The target is an acetyltransferase from Desulfuromonadales.

Target sequence: MFLYLAKCLLRTYRNNQLLKLSQKFHREATIGPFFELELGASIKNESDDKGKIIIGHHCRINGTLACKEFGKIKIGNYSTIQSGASIECLQNISIGNFSAVAGCALVTDNNTHAIGIEEWIKHRIRTAPEGAGYPGLGNGWELSDSAPVKIGDGVWVGAGSTILKGVTVGDGAIVARGSVVTKDVVPFTIVAGNPARKVKDLPVPDKPIDEIVNEILVK

Starting minibinder: MGTKLEIPDDFPNVDAFIENSRFVFIDKKTGKRFRAKSKDYDEAVAELREAIKSGEVEFTDSPKFL

In silico complex, binder last:
Amino acid sequence: MFLYLAKCLLRTYRNNQLLKLSQKFHREATIGPFFELELGASIKNESDDKGKIIIGHHCRINGTLACKEFGKIKIGNYSTIQSGASIECLQNISIGNFSAVAGCALVTDNNTHAIGIEEWIKHRIRTAPEGAGYPGLGNGWELSDSAPVKIGDGVWVGAGSTILKGVTVGDGAIVARGSVVTKDVVPFTIVAGNPARKVKDLPVPDKPIDEIVNEILVK
Amino acid sequence: MGTKLEIPDDFPNVDAFIENSRFVFIDKKTGKRFRAKSKDYDEAVAELREAIKSGEVEFTDSPKFL
Repeated sequence: MFLYLAKCLLRTYRNNQLLKLSQKFHREATIGPFFELELGASIKNESDDKGKIIIGHHCRINGTLACKEFGKIKIGNYSTIQSGASIECLQNISIGNFSAVAGCALVTDNNTHAIGIEEWIKHRIRTAPEGAGYPGLGNGWELSDSAPVKIGDGVWVGAGSTILKGVTVGDGAIVARGSVVTKDVVPFTIVAGNPARKVKDLPVPDKPIDEIVNEILVK
Repeated sequence: MGTKLEIPDDFPNVDAFIENSRFVFIDKKTGKRFRAKSKDYDEAVAELREAIKSGEVEFTDSPKFL
């Protein structure tokens, strides 16, 4: 009886936390149908406009979406942000359809902080004990260099990898686990390493991805 | 459908989900839906039990528990 009551309380707690998190996501983003998330997912939209974060249909968001006041995040249909992954947007990050950002990967369009030593020291003092307090995610990003990130359709960003500012990852590309991508990735290639380099060409389909999808779904 | 939830054992023919920021219960056999108003899961389940009891919705009952 005691163990059964504990299981019921844990179920109720977990289900209530999931509802609360889902409500936060729907307040802060425009989301298509068939949306799924898990506990541990996080959203922070610093604007008053949920249109700044757009998530398509059949998406699973189990990681973090962080968007500064003037930023925009777009995630296409049938795409997944896995647990521990983070989309960190100051300016513009887009992810196409049928793409996945695997566990603990980072996609960022900004350098986080100003790089000068004087500004860095000021930041350390401001956030130290007895300072102004530890800032939340995204504090100070607007002082950094930034450039848009575009991840195409059918892309697999491997676990623990990083996509840095200004990068375009072409359709059908694979970023191998643990890679650091500093430059554009050609469609239908595999890149690996830090910095990432092309390691393999993948078969290029004989028709556009949207036609392939249509043939699969119509069947 | 949205995020699938664990359900109480006495509802063997019911699936529970979060859809559009609400708890939703679906009869597996008929597809009939009940959308609860409460933000507390135990209260949402109680709403379903009362709706079944009052005849507001018809959900397939389990023939027995063992």

All structures and binding changes here are computed, not measured: a model predicts each interface and then scores it.

The first round makes p.Pro8Phe + p.Ile18Ser in the starting design, which serves as the template. The binder's loop residue Pro8 rests against target Arg11, and its strand residue Ile18 against target Leu18 and Leu19. Toward the target, the variant is predicted to be the far weaker binder. No reliable pose emerges, possibly because a small, polar serine cannot cover the leucines, although phenylalanine may also disturb the loop.

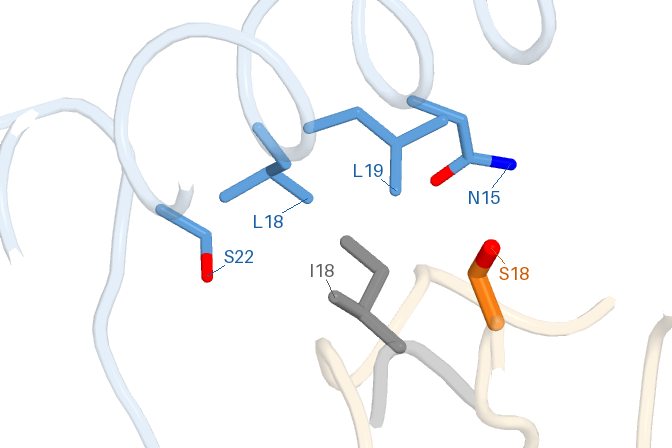
The p.Ile18Ser replacement near target Leu18 and Leu19, with the old side chain gray, the new one orange and target residues blue. Here and below, any dashes link polar atoms that lie close in one sampled model; the text follows the consensus of the predictions, so the two can differ.

Next comes p.Glu6Asp + p.Tyr41Ala. Binder Glu6 touches target Arg11 and hydrogen-bonds through its backbone to Asn15. Tyr41, in the binder's first helix, lies against target Thr12 and Asn15, with a backbone bond to Asn16. The predicted effect is unfavorable. Asp6 keeps the old contacts, but Ala41 no longer reaches target Asn15, suggesting that the ring provides useful packing.

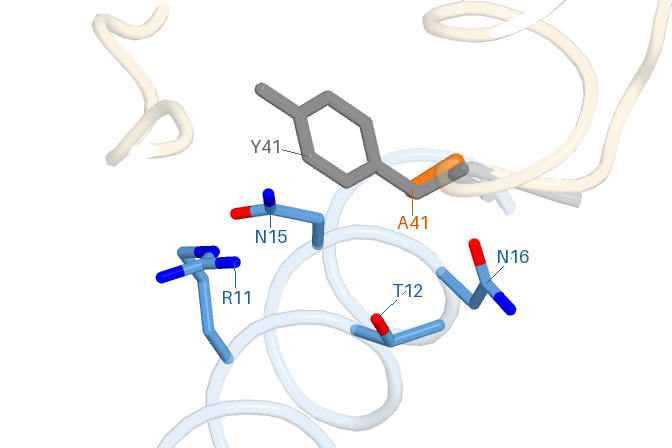
The p.Tyr41Ala replacement beside target Thr12, Asn15 and Asn16.

In p.Thr3Trp + p.Leu5Asn, both sites lie in the binder's N-terminal loop. Thr3 touches target Leu18 and bonds to the backbone of Leu37, while binder Leu5 contacts target Asn15 and Leu18. Computed affinity turns out far lower. The model cannot place the variant with confidence. Tryptophan removes threonine's hydroxyl and asparagine puts a polar group beside a leucine, so either could be responsible.

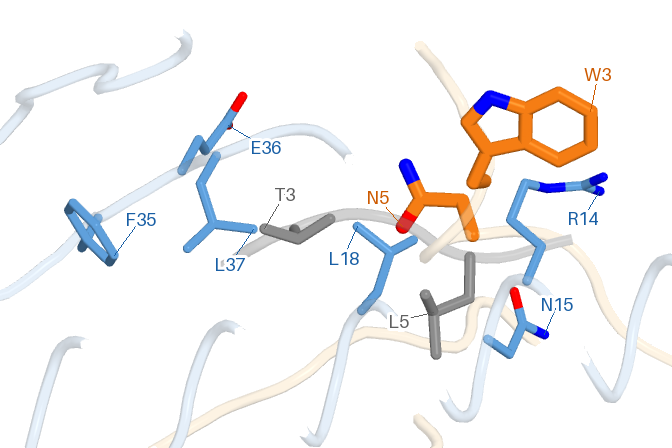
The p.Thr3Trp + p.Leu5Asn variant laid onto the template's pose, near target Asn15, Leu18 and Leu37.

With p.Glu6Lys + p.Ile7Leu, the binder changes at Glu6, which contacts target Arg11 and Asn15, and Ile7, which only grazes Arg11. This is likely a poorer binder than the template. The contacts stay the same, but a positive lysine next to the target's arginine may be repelled.

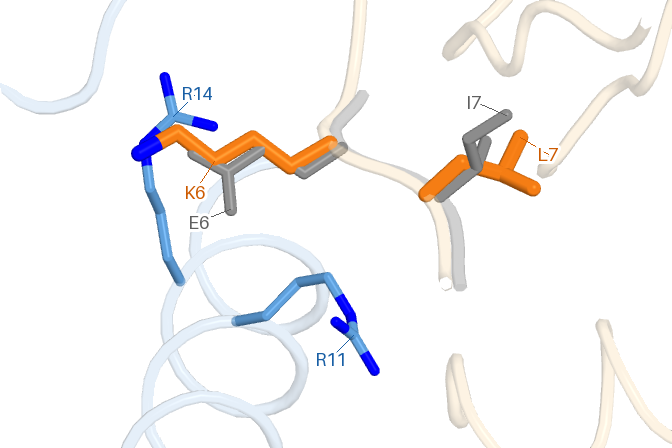
The p.Glu6Lys + p.Ile7Leu replacements near target Arg11 and Arg14.

The pair p.Leu5Pro + p.Glu6Asp alters the loop where it meets target Arg11, Asn15 and Leu18. Relative to the template, predicted binding deteriorates sharply. There is no dependable pose. Since Asp6 held its contacts earlier, suspicion falls on proline, which restricts the backbone.

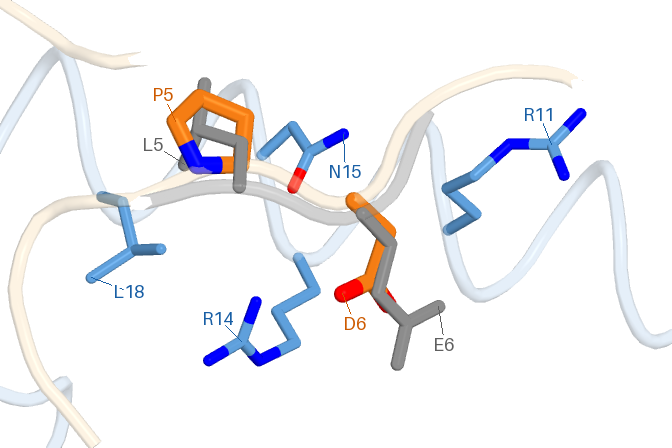
The p.Leu5Pro + p.Glu6Asp replacements near target Arg11, Asn15 and Leu18.

The p.Phe23Tyr + p.Tyr41Phe variant moves a hydroxyl between binder rings. Phe23, on the second strand, sits against target Asn15 and Leu19, and Tyr41 against Thr12 and Asn15. It is modelled as neither stronger nor weaker, so the template stays. Phe41 preserves the contacts, suggesting that the ring matters more than its hydroxyl. Tyr23 adds hydrogen bonds to target Asn15 and Asn16, which may only repay the cost of shedding water.

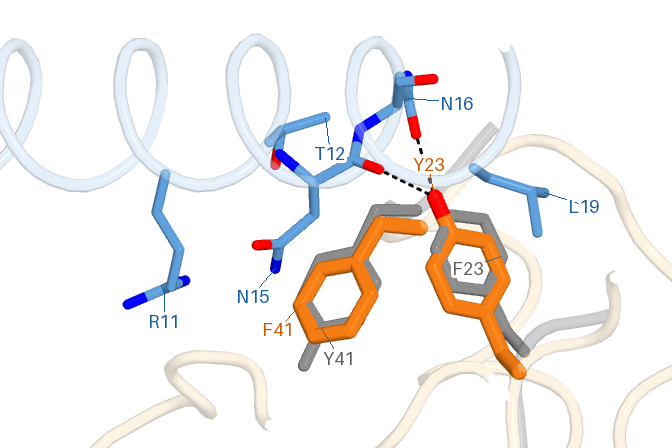
The p.Phe23Tyr + p.Tyr41Phe replacements around target Thr12, Asn15, Asn16 and Leu19.

The following round combines p.Ile7Thr + p.Ser21Lys + p.Asp40Glu, all in binder loops. Ile7 skims target Arg11, Ser21 touches Gln23 and bonds to it through the backbone, and Asp40 bonds to Asn16. The computed effect is unfavorable. Those contacts survive, Lys21 reaches target His26, and binder Asp9 gains contacts with target Tyr4 and a salt bridge to Arg11, while binder Pro8 loses Arg11. These shifts do not clearly explain the decline.

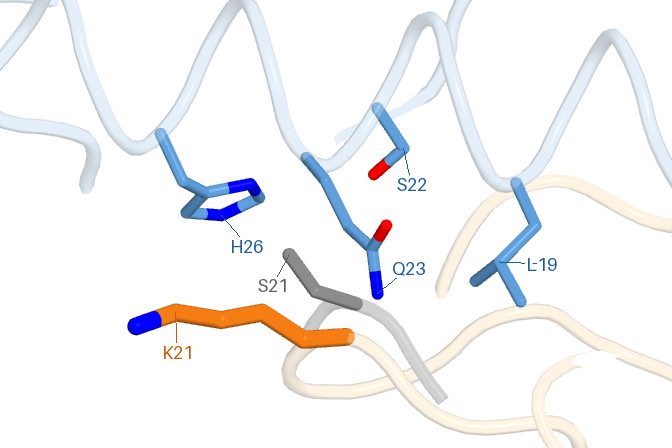
The p.Ser21Lys replacement near target Gln23 and His26.

In p.Lys39Asp + p.Ala46Ser, the binder's loop residue Lys39 leans on target Leu19, while helical Ala46 has no lasting target contact. Predicted affinity turns out higher, and the variant becomes the template. Asp39 still touches target Leu19 and adds a hydrogen bond to Gln23. That bond is a plausible cause, as is a negative charge facing a helix rich in arginine and lysine, though Ser46 may contribute indirectly.

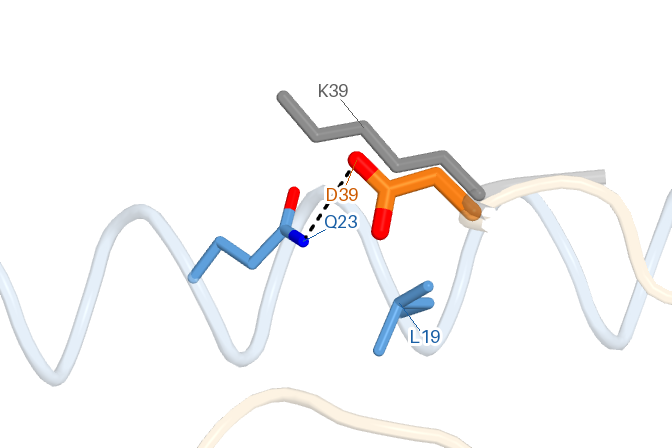
The p.Lys39Asp replacement beside target Leu19 and Gln23.

Next is p.Leu5Ile + p.Ile18Tyr + p.Ser21His. Binder Leu5 and Ile18 share target Leu18, and Ser21 now bonds to target His26 as well as Gln23. The result is likely a much poorer binder than the template. Its placement is uncertain. The larger rings may crowd the target helix, or the branched isoleucine may fit the loop badly.

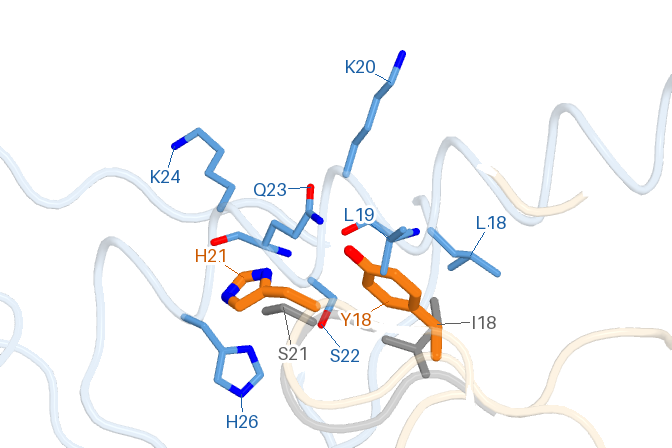
The p.Ile18Tyr and p.Ser21His replacements, with the variant laid onto the template's pose, near target Leu18, Leu19, Gln23 and His26.

For p.Glu6Ser + p.Phe23Gln, the outgoing side chains rest on target Arg11 and on Asn15 and Leu19, respectively. Modelled binding deteriorates greatly, and no convincing pose remains. Losing both an acid beside the arginine and a ring over the leucine could explain this.

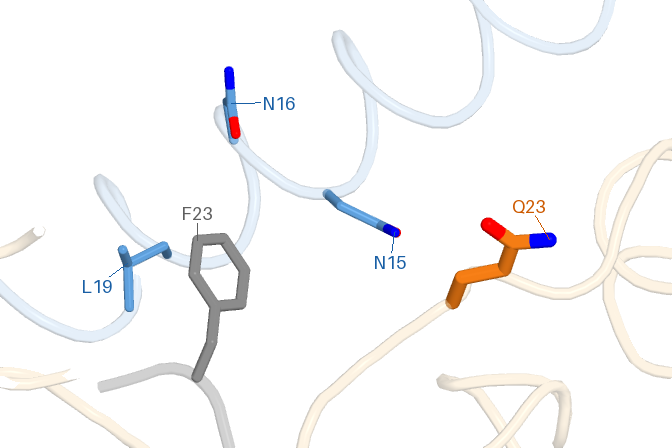
The p.Phe23Gln replacement, with the variant laid onto the template's pose, near target Asn15, Asn16 and Leu19.

The p.Ser21Asn + p.Phe23Tyr + p.Tyr41Asp variant changes the serine at target Gln23 and His26, along with both rings that touch target Asn15. It is predicted to be the far weaker binder. Yet polar contacts abound: Asn21 bonds to target Ser22 and His26, Tyr23 to Asn15 and Asn16, and Asp41 to Thr12 and Asn15. Binder Asp41 and Asp42 also form salt bridges with target Arg11. These apparently cannot make up for the missing ring at 41 or the lost backbone bond to target Gln23.

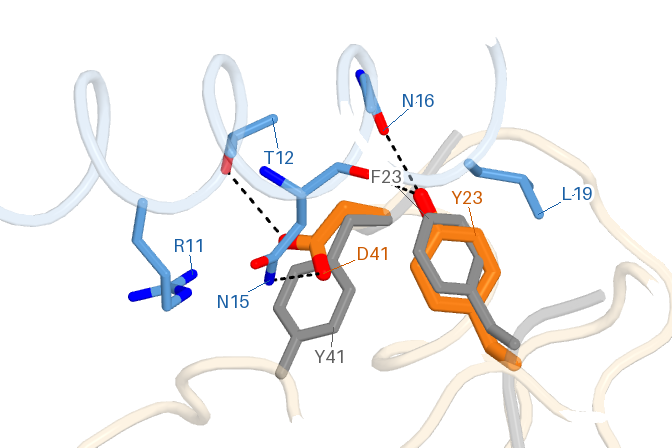
The p.Phe23Tyr and p.Tyr41Asp replacements near target Arg11, Thr12, Asn15 and Asn16.

Then comes p.Leu5Phe + p.Ser21Gly + p.Ile26Val. Binder Leu5 contacts target Asn15 and Leu18, Ser21 contacts Gln23 and His26, and the strand residue Ile26 has no persistent target partner. The predicted effect is favorable, and all three replacements enter the template. Phe5 keeps only target Asn15, Gly21 keeps only the backbone bond to Gln23, and binder Tyr41 gains packing and a hydrogen bond with target Arg11. Glycine's flexibility may let the binder settle better, but no replacement can be credited alone.

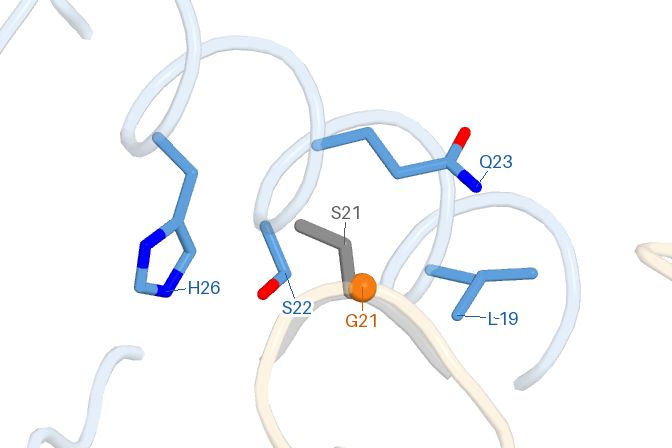
The p.Ser21Gly replacement near target Gln23 and His26.

In p.Pro8Ser + p.Arg22Glu, binder Pro8 rests on target Arg11, and the strand residue Arg22 brushes Leu19. Computed affinity turns out higher, making this the template. Both new residues hardly touch the target, and binder Ile7 loses a backbone bond to Arg11, so contacts do not account for the gain. Exchanging a positive charge for a negative one may suit the basic target helix.

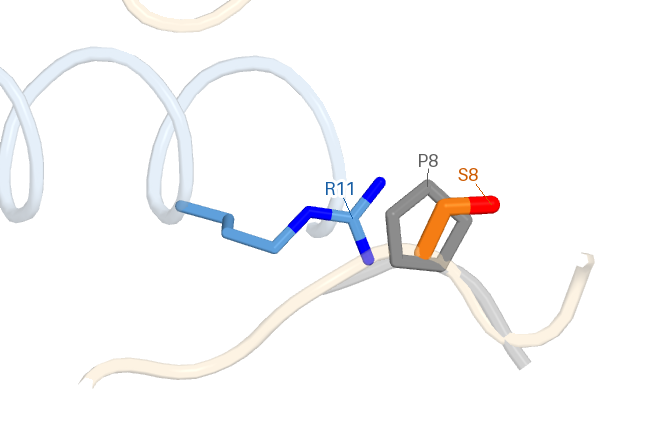
The p.Pro8Ser replacement beside target Arg11.

The pair p.Gly2Asp + p.Asp39Lys replaces a binder glycine that skirts target Phe35 and Glu36, and the aspartate bonded to target Gln23. This is likely a far poorer binder than the template. Asp2 touches target Phe35 and bonds to the backbone of Phe34 and Phe35, while Lys39 loses the Gln23 bond. This fits a preference for aspartate at 39, though Asp2 could also be repelled by target Glu36.

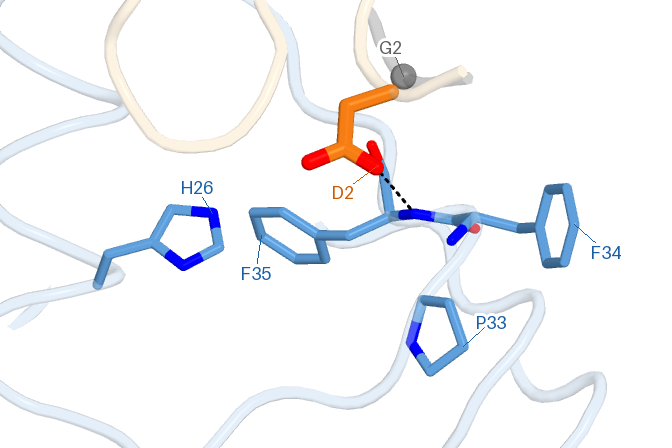
The p.Gly2Asp replacement near target Phe34 and Phe35.

With p.Asp39Gly + p.Tyr41Met, the binder gives up the side chain at target Leu19 and Gln23 and the ring at Thr12 and Asn15. Predicted binding deteriorates steeply. The model finds no trustworthy pose, perhaps because neighboring anchors go together and flexible methionine is a poor substitute for a flat ring.

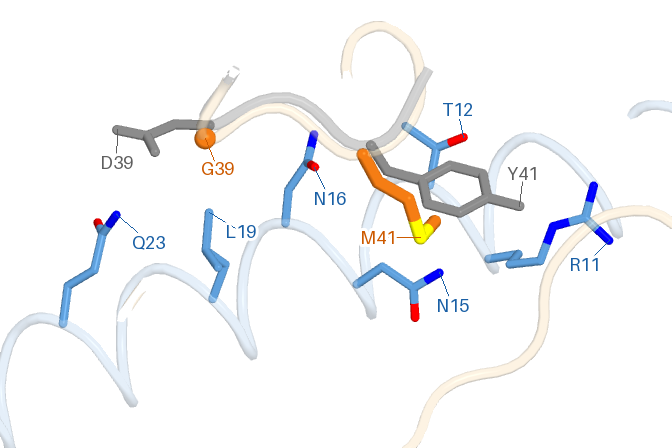
The p.Asp39Gly + p.Tyr41Met variant laid onto the template's pose, near target Thr12, Asn15, Leu19 and Gln23.

The p.Asp39Gly + p.Asp40Thr variant removes the binder acids that bond to target Gln23 and Asn16. It is modelled as the weaker binder. Both hydrogen bonds disappear, and binder Asp42 stops packing against target Thr12, suggesting that the loop has loosened. The milder decline with Gly39 here hints that losing Tyr41 contributed in the previous round.

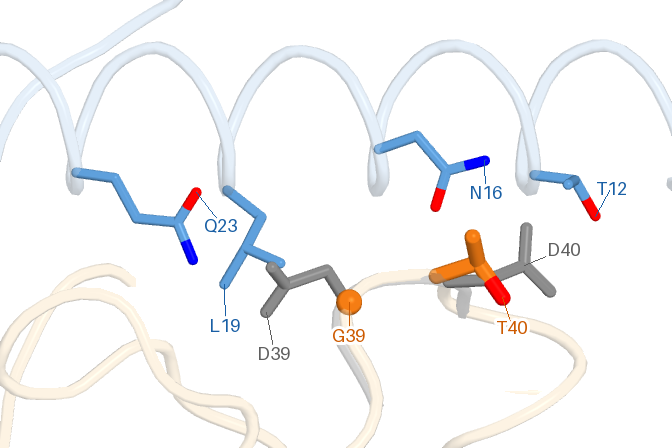
The p.Asp39Gly + p.Asp40Thr replacements near target Asn16, Leu19 and Gln23.

The best design overall carries p.Leu5Phe + p.Pro8Ser + p.Ser21Gly + p.Arg22Glu + p.Ile26Val + p.Lys39Asp + p.Ala46Ser. It is predicted to bind far better than the starting design, with a confidently modelled interface.

Final sequence: MGTKFEISDDFPNVDAFIENGEFVFVDKKTGKRFRAKSDDYDEAVSELREAIKSGEVEFTDSPKFL

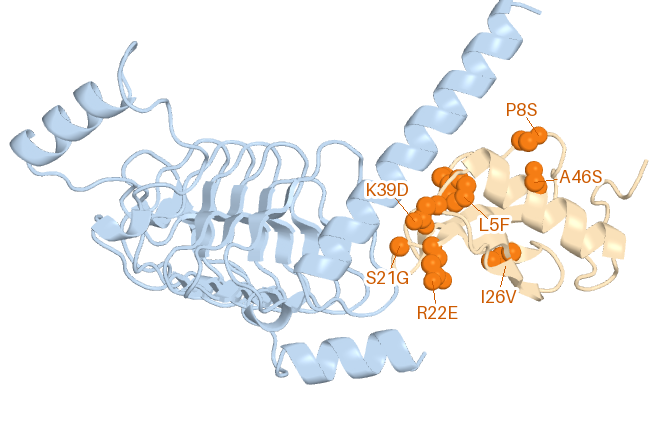
The final complex, with the target pale blue, the binder pale orange and side chains that differ from the start as orange spheres.

The predictions favor a binder that covers the target helix from Arg11 to Gln23 with nonpolar side chains and edges them with acids. Binder Ile18 covers target Leu18 and Leu19, while aromatic rings at binder positions 5, 23 and 41 surround target Asn15, with either phenylalanine or tyrosine apparently serving at 23 and 41. Binder Glu6, Asp39, Asp40 and Asp42 meet target Arg11, Gln23, Asn16 and Thr12, respectively. Binder Thr3 holds the backbone of target Leu37, and glycine at 21 suffices for the backbone bond to Gln23.

Because replacements always come in groups, each preference is an inference. The predictions argue against lysine at binder positions 6 and 39, proline at 5, larger side chains at 3, 18 and 21, and trading nonpolar packing for polar groups, even when doing so adds hydrogen bonds.